Mutating an antibody Fv against cyanophage Pam3 plug gp18

The target was the cyanophage baseplate Pam3 plug gp18 domain-containing protein: MMIIPLQAVPSQALSVVLGGQNCQINVYQKSTGLFLDLYVNNAPIITAALCLDRVRLVRTTYQGFIGDLAVADTLSTSDPSYEGLGTRFQLLYLESTDL

The starting antibody Fv, numbered sequentially along each chain, was: VH: QVQLVQSGAEVKKPGSSVKVSCKASGGLFILFATHWVRQAPGQGLEWIGRIIPAFDKTNYNQKFKGRATITADKSTSTAYMELSSLRSEDTAVYYCARKDEYIAGIWAYWGQGTLVTVSS VL: QIQLTQSPSSLSASVGDRVTITCSASSSVRWAYWYQQKPGKAPKAWIYYTDKLMSGVPSRFSGSGSGTDYTLTISSLQPEDFATYYCQQHDSLPFTFGGGTKVEIK

The predicted pose of the binder on its target:
Amino acid sequence: MMIIPLQAVPSQALSVVLGGQNCQINVYQKSTGLFLDLYVNNAPIITAALCLDRVRLVRTTYQGFIGDLAVADTLSTSDPSYEGLGTRFQLLYLESTDL
Amino acid sequence: QVQLVQSGAEVKKPGSSVKVSCKASGGLFILFATHWVRQAPGQGLEWIGRIIPAFDKTNYNQKFKGRATITADKSTSTAYMELSSLRSEDTAVYYCARKDEYIAGIWAYWGQGTLVTVSS
Amino acid sequence: QIQLTQSPSSLSASVGDRVTITCSASSSVRWAYWYQQKPGKAPKAWIYYTDKLMSGVPSRFSGSGSGTDYTLTISSLQPEDFATYYCQQHDSLPFTFGGGTKVEIK
Repeated sequence: MMIIPLQAVPSQALSVVLGGQNCQINVYQKSTGLFLDLYVNNAPIITAALCLDRVRLVRTTYQGFIGDLAVADTLSTSDPSYEGLGTRFQLLYLESTDL
Repeated sequence: QVQLVQSGAEVKKPGSSVKVSCKASGGLFILFATHWVRQAPGQGLEWIGRIIPAFDKTNYNQKFKGRATITADKSTSTAYMELSSLRSEDTAVYYCARKDEYIAGIWAYWGQGTLVTVSS
Repeated sequence: QIQLTQSPSSLSASVGDRVTITCSASSSVRWAYWYQQKPGKAPKAWIYYTDKLMSGVPSRFSGSGSGTDYTLTISSLQPEDFATYYCQQHDSLPFTFGGGTKVEIK
């Protein structure tokens, strides 16, 4: 399990190596919640996934992603919003043995 | 930075139980696993189990299943490992350990160790 | 469970020697992790993801390998390298360590 650093901004994209996988992650705020896209080696794994507190985003291994992602509230059980990203709301990489 | 402080050394009789504590400061106790590892005198490292408080997840090495109980107190950021039905071969230094929060996979933070001596 | 066999179990070498420690897994793992432990101290994280050095680890240390066979190498042994080195896998539960390799200075 590892923190993926985010900025407290309404929209961002980042590249990161997770468990040996070359990932691109988009994180963006809409009026209905915080959303995430995940690409591995330029192939989409998930798109427009709603981020809820401590809810796994990929959930299945047949999607071609080793591990999982979740956004977690470090203070309470609230669903994330962009203002708290990188401090209150942390994006986590979950390794296969964390599942 | 994460710091792990363990409870003091203990001397126990065979058949009794021991409960070792590991208090974390810094980092995100709730979100990250606390691992328990032991080392008998002159021997190697042996993983006992772990707890991930936020995901309600515990895992045990089968060797210790039924004897080891790992718990966490979120309010004090403290993990506990209890080992029951102690035998002389349970004499060891018991460590708590945690992964680095930003460098995946490596156990960067270790407690100072707790010597548990089981003697008749 | 995945067993890790380290070889040799101990070795004695002179300052400046090249030292190689092997870690053999009973089935394939993606990564090896290495720890240095000095007497009376907790293990220290040393090498992660097979070949990445932790901050503060001297560049004379290196890691390599894949599949079932992994190595830790010290290119020029120094007196402060006297320690026991453990490999670890956490590719599958239960997490396991190698038996350790004790490095002694002649």

All structures and changes in binding described here were computed, and none was checked by experiment.

With heavy Arg50→Gln, binding was expected to stay level with that of the starting Fv. In CDR-H2, the arginine had formed a salt bridge with target Asp98 and a hydrogen bond to the backbone of target Thr97. Glutamine kept only the hydrogen bond, and light Leu93 came to rest against Thr97, so the salt bridge appeared dispensable. The starting Fv remained the parent sequence, the best design so far and the basis for further mutation.

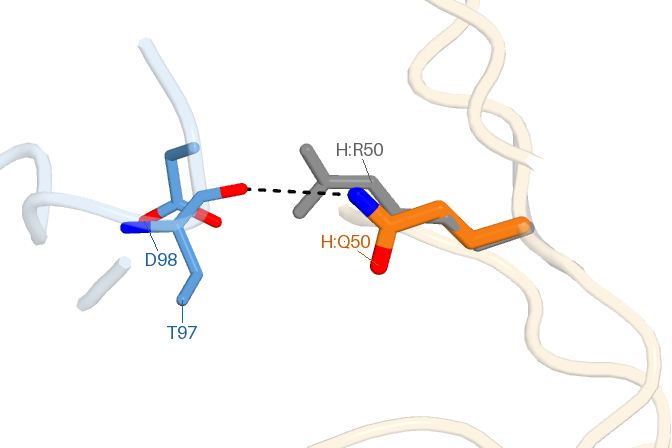
Heavy Arg50→Gln beside target Thr97 and Asp98, with the old side chain gray, the new one orange and target residues blue. Throughout, dashed lines are the polar contacts of just the one model drawn; a bond that most other predictions lack is treated as absent in the text.

Light Trp31→His together with light Phe95→Thr seemed to hurt predicted binding. The CDR-L1 tryptophan had lain against target Gly20 and the CDR-L3 phenylalanine against target Thr97, and neither replacement held a stable contact. The smaller, more polar side chains probably covered less of the target, although the cost could not be assigned to either alone. The pair was dropped.

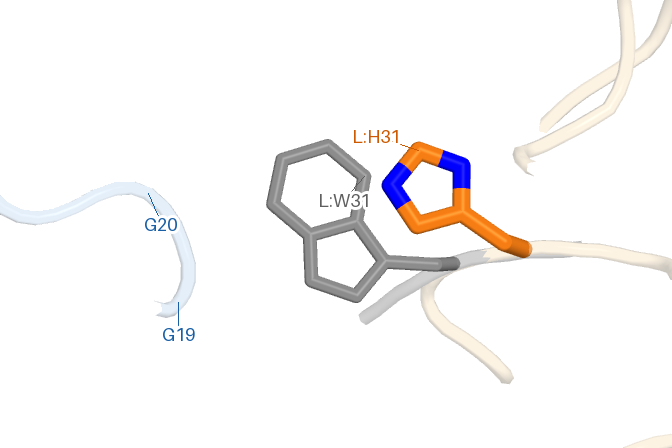
Light Trp31→His near target Gly19 and Gly20.

Once heavy Glu101→Phe and light Ser92→Ile were in the sequence, predicted affinity was essentially unchanged. Heavy residue 101, in CDR-H3, still packed against target Ile3 and kept their backbone-to-backbone hydrogen bond, an interaction that needs no particular side chain. Light residue 92 only grazed target Thr97 in either form, while light Trp31 lost its packing on target Gly20. The parent sequence was retained.

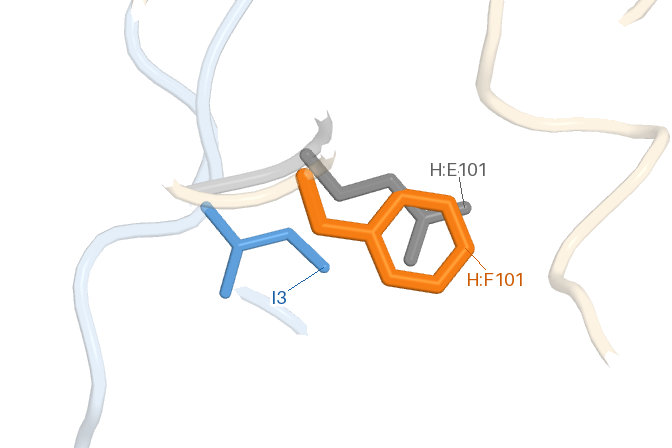
Heavy Glu101→Phe beside target Ile3.

Heavy Leu31→Ile was predicted to be neutral for binding and was not adopted. Both isomers packed against target Thr74 and Leu92 from CDR-H1, suggesting that either aliphatic shape could serve there. Heavy Phe55 lost its contact with target Leu92 at no evident cost.

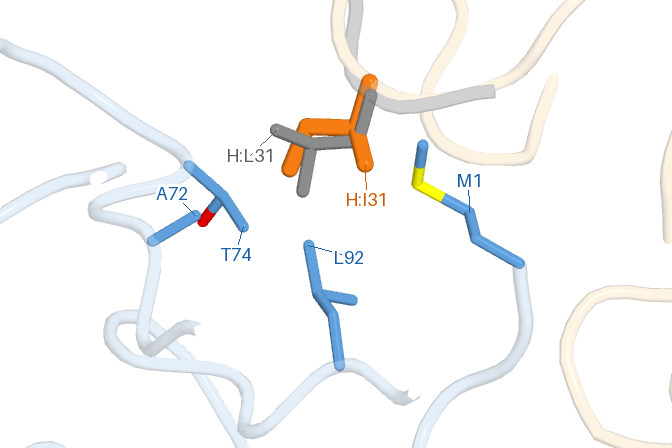
Heavy Leu31→Ile among target Met1, Ala72, Thr74 and Leu92.

For heavy Arg50→Ile, the prediction was no real difference. Isoleucine gave up both the salt bridge to target Asp98 and the hydrogen bond to target Thr97, while light Leu93 again settled against Thr97. Such polar contacts may add little overall, because their partners must shed water to form them. The parent sequence stood.

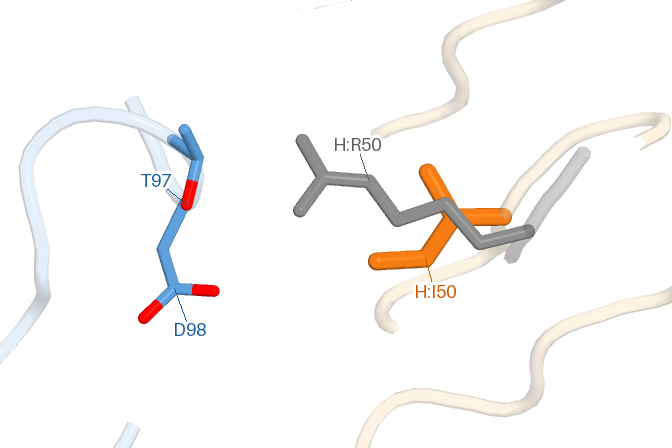
Heavy Arg50→Ile near target Thr97 and Asp98.

With heavy Ala54→Trp in place, the modelled Fv plausibly bound about as well as before. The CDR-H2 alanine had scarcely reached target Arg54, whereas tryptophan lay against target Arg54, Ala72 and Leu92. Its neighbor, heavy Phe55, lost contact with two of those same residues, so the large ring may simply have traded one set of contacts for another. It was not kept.

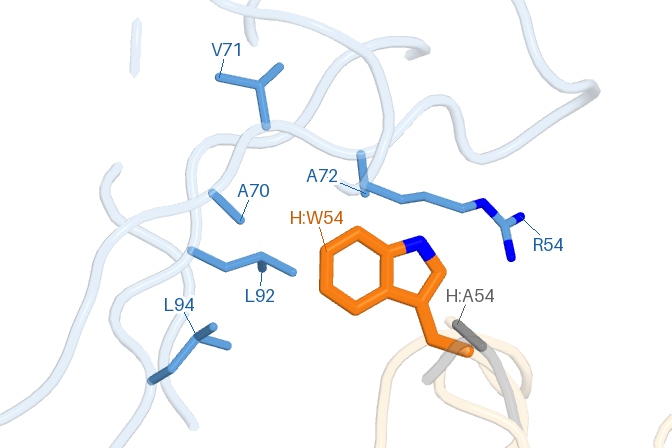
Heavy Ala54→Trp among target Arg54, Ala72, Leu92 and Leu94.

With heavy Ala54→Val, binding was expected to increase relative to the parent sequence. Valine packed against target Arg54, plausibly closing the gap left by alanine without displacing heavy Phe55. Elsewhere, heavy Ile30 replaced heavy Leu28 on target Thr74, heavy Leu31 reached target Ile3, and heavy Lys57 met target Asp98, although light Trp31 left target Gly20. This design became the parent sequence.

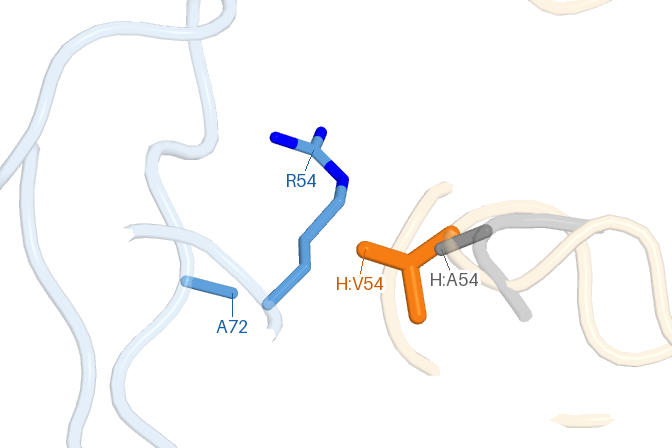
Heavy Ala54→Val beside target Arg54 and Ala72.

Heavy Arg50→His with light Leu93→Thr seemed to weaken predicted binding, and the pair was discarded. Histidine lost the arginine's bonds to target Thr97 and Asp98, and threonine lost the leucine's marginal contact with Thr97. Light Leu93 had packed there in both earlier replacements of heavy Arg50, so changing the two together may have removed a fallback.

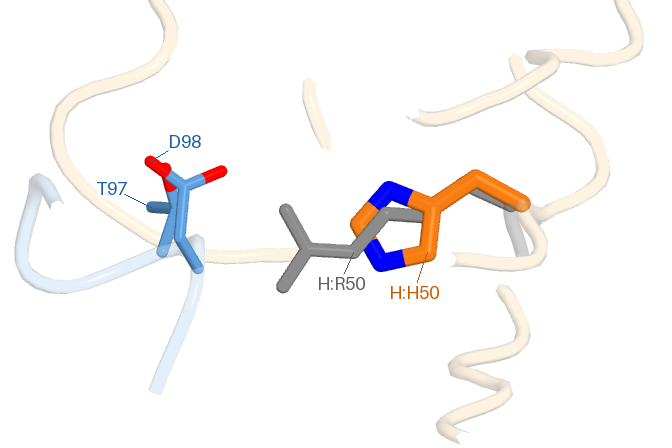
Heavy Arg50→His near target Thr97 and Asp98.

Once light His90→Thr was introduced, computed affinity stayed about the same. Both side chains merely brushed target Thr97 from CDR-L3, leaving little interaction to gain or lose. The parent sequence kept its histidine.

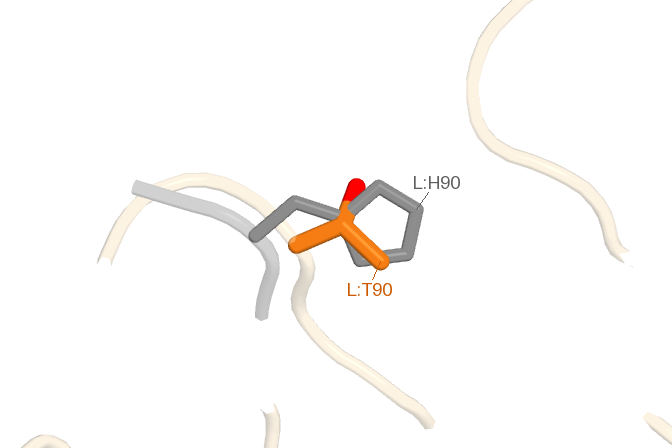
Light His90→Thr, with no target residue near enough to be drawn.

Heavy Val54→Trp combined with light Leu93→Gln was predicted to be unfavorable. Tryptophan kept the packing on target Arg54, added a backbone hydrogen bond to it and reached target Ala72, but heavy Phe55 again lost hold of Arg54, and heavy Ile30 and Leu31 left target Thr74 and Ile3, respectively. Light residue 93 remained at the fringe of target Thr97. Since tryptophan had earlier only matched alanine, giving up valine was a likely cost, though glutamine may have contributed. Neither mutation was kept.

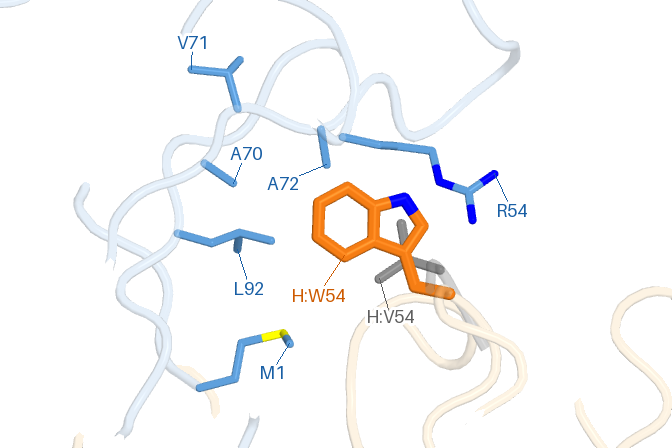
Heavy Val54→Trp among target Met1, Arg54, Ala72 and Leu92.

For heavy Leu28→Phe with heavy Thr58→Ile, the prediction was better binding. In CDR-H1, leucine had rested only on target Gln90, whereas phenylalanine spanned target Ile3, Thr74 and Gln90, taking over contacts from heavy Ile30 and Leu31. Heavy residue 58 made no lasting contact in either form. The broader ring offered the more direct explanation, but an indirect effect of isoleucine on CDR-H2 could not be excluded. Both mutations entered the parent sequence.

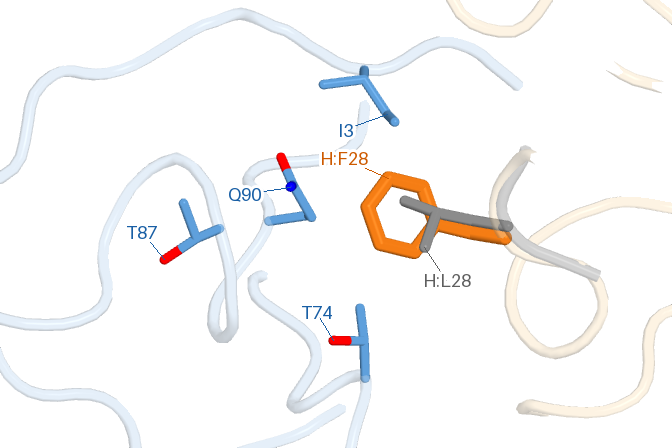
Heavy Leu28→Phe among target Ile3, Thr74, Thr87 and Gln90.

Heavy Val54→Gln with light His90→Ser appeared to harm modelled binding and was set aside. Glutamine still lay against target Arg54, but nearby heavy Ile52 and Phe55 lost target Asp98 and Leu94, respectively. Light residue 90 was peripheral before and after. Because that position had tolerated threonine, suspicion fell more on the flexible, polar glutamine, although this design did not separate the two.

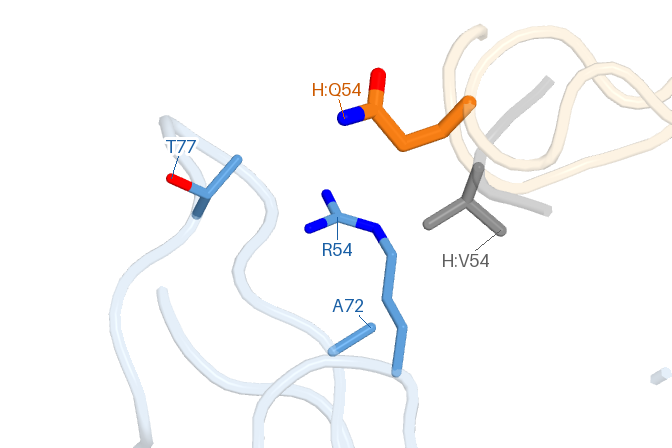
Heavy Val54→Gln near target Arg54, Ala72 and Thr77.

Once heavy Lys99→Thr and light Tyr49→Thr were in the sequence, predicted affinity was higher. The CDR-H3 lysine's salt bridge with target Glu95 gave way to a faint contact with target Met1, and light residue 49, in CDR-L2, lost its slight touch on target Gly19. Meanwhile, heavy Ala104 settled against target Glu95 and heavy Ile30 returned to target Thr74. Smaller side chains may have let the loops seat better, but the contacts did not clearly explain the gain. Both mutations were carried forward.

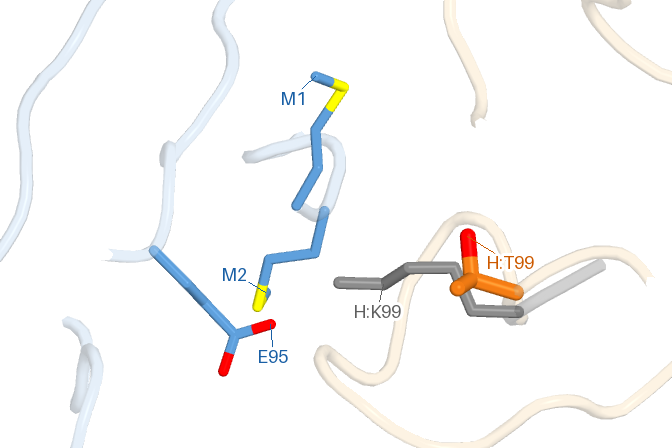
Heavy Lys99→Thr near target Met1, Met2 and Glu95.

Heavy Lys57→Asn was computed to be neutral for binding. The CDR-H2 lysine had lain along target Asp98 and Leu99 and hydrogen-bonded to the backbone of the latter. The shorter asparagine bonded to the backbone of target Asp98 instead, apparently an adequate substitute. The parent sequence was unchanged.

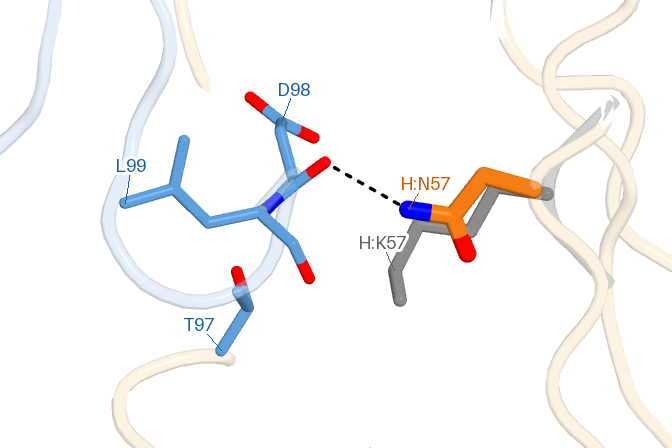
Heavy Lys57→Asn beside target Thr97, Asp98 and Leu99.

For heavy Phe55→Asp with heavy Lys57→His, the prediction was far weaker binding. Phenylalanine had covered target Met1, Arg54, Leu92 and Leu94, whereas aspartate offered only a salt bridge to Arg54. Histidine hardly reached target Asp98 and Leu99, losing the lysine's hydrogen bond, and heavy Ile52 also lost its packing. An ion pair probably could not replace a ring on this largely hydrophobic patch, though both mutations may have contributed. They were rejected.

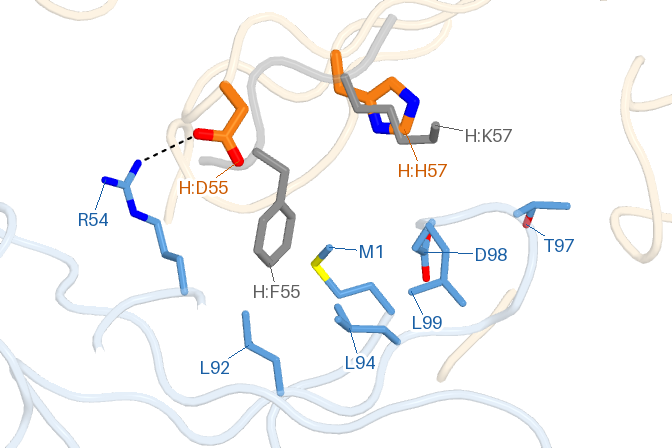
Heavy Phe55→Asp and Lys57→His among target Met1, Arg54, Leu92, Leu94, Asp98 and Leu99.

With heavy Ile103→Leu and light Phe95→Ala in place, the modelled Fv plausibly bound less well, and the parent sequence stood. Heavy residue 103 lost only a glancing contact with target Met2, while alanine gave up the ring's packing against target Thr97. Both designs lacking light Phe95 had fared worse, which suggested that the ring mattered, although neither had removed it alone.

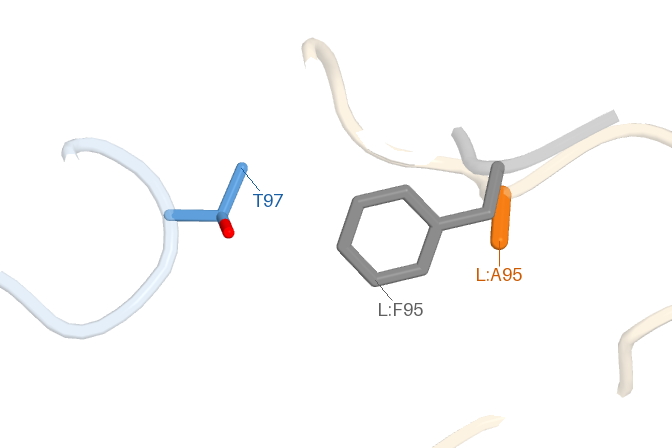
Light Phe95→Ala beside target Thr97.

With heavy Leu31→Asn and heavy Glu101→Trp, binding was expected to fall far below that of the parent sequence. Leucine had nestled against target Thr74, Gln90 and Leu92, which asparagine only skimmed, and heavy Phe28 and Phe32 lost contacts too. Tryptophan kept the backbone hydrogen bond to target Ile3 and added packing there. As heavy position 101 had already accepted an aromatic residue, the likelier cause was a polar amide disrupting the hydrophobic face of CDR-H1. The pair was dropped.

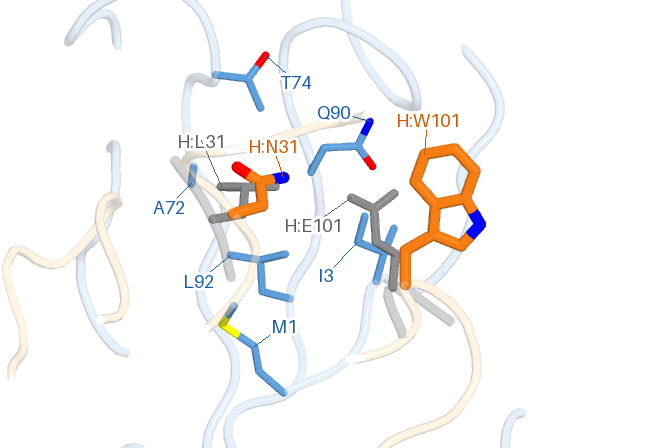
Heavy Leu31→Asn and Glu101→Trp among target Met1, Ile3, Thr74, Gln90 and Leu92.

Heavy Ile52→Tyr with heavy Lys57→Ser seemed to reduce predicted binding and was not adopted. Tyrosine preserved the isoleucine's contacts with target Met1 and Asp98 and added a hydrogen bond to the latter, but heavy Phe55 lost Met1. Serine made none of the lysine's contacts with target Asp98 and Leu99. Crowding by tyrosine, release of the target's C-terminus, or both could have been responsible.

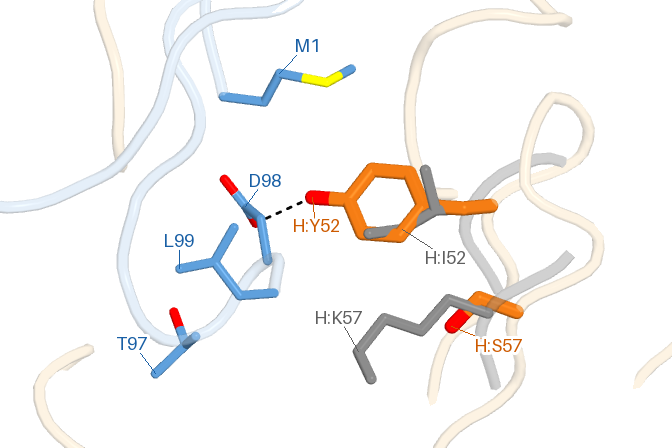
Heavy Ile52→Tyr and Lys57→Ser near target Met1, Thr97, Asp98 and Leu99.

The best design overall carried heavy Leu28→Phe, Ala54→Val, Thr58→Ile and Lys99→Thr, together with light Tyr49→Thr. It was predicted to bind far better than the starting Fv, with a confidently modelled interface, and its sequence was: VH: QVQLVQSGAEVKKPGSSVKVSCKASGGFFILFATHWVRQAPGQGLEWIGRIIPVFDKINYNQKFKGRATITADKSTSTAYMELSSLRSEDTAVYYCARTDEYIAGIWAYWGQGTLVTVSS VL: QIQLTQSPSSLSASVGDRVTITCSASSSVRWAYWYQQKPGKAPKAWIYTTDKLMSGVPSRFSGSGSGTDYTLTISSLQPEDFATYYCQQHDSLPFTFGGGTKVEIK

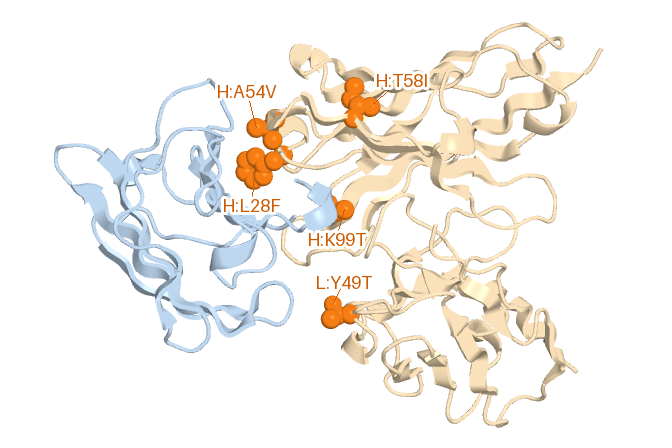
The final complex, with the target pale blue, the Fv pale orange and the side chains that differ from the start shown as orange spheres.

Taken together, the predictions favored a largely hydrophobic interface carried by the heavy chain. In CDR-H1, this meant an aromatic ring at position 28 and an aliphatic residue at 31, covering target Ile3, Thr74, Gln90 and Leu92. In CDR-H2, it meant Phe55 over target Met1, Arg54, Leu92 and Leu94, flanked by compact Ile52 and Val54, with a residue at 57 able to hydrogen-bond to the target's C-terminal backbone. Heavy Phe32, Tyr102 and the backbone of residue 101 held the target's N-terminal segment, while aromatic light Trp31 and Phe95 rested on target Gly19 and Thr97. The salt bridges from heavy positions 50 and 99 appeared dispensable. Mostly on the evidence of paired mutations, the predictions disfavored polar residues at heavy 31, 54 and 55, loss of the rings at light 31 and 95, and bulky neighbors that gained contacts at the expense of heavy Phe55.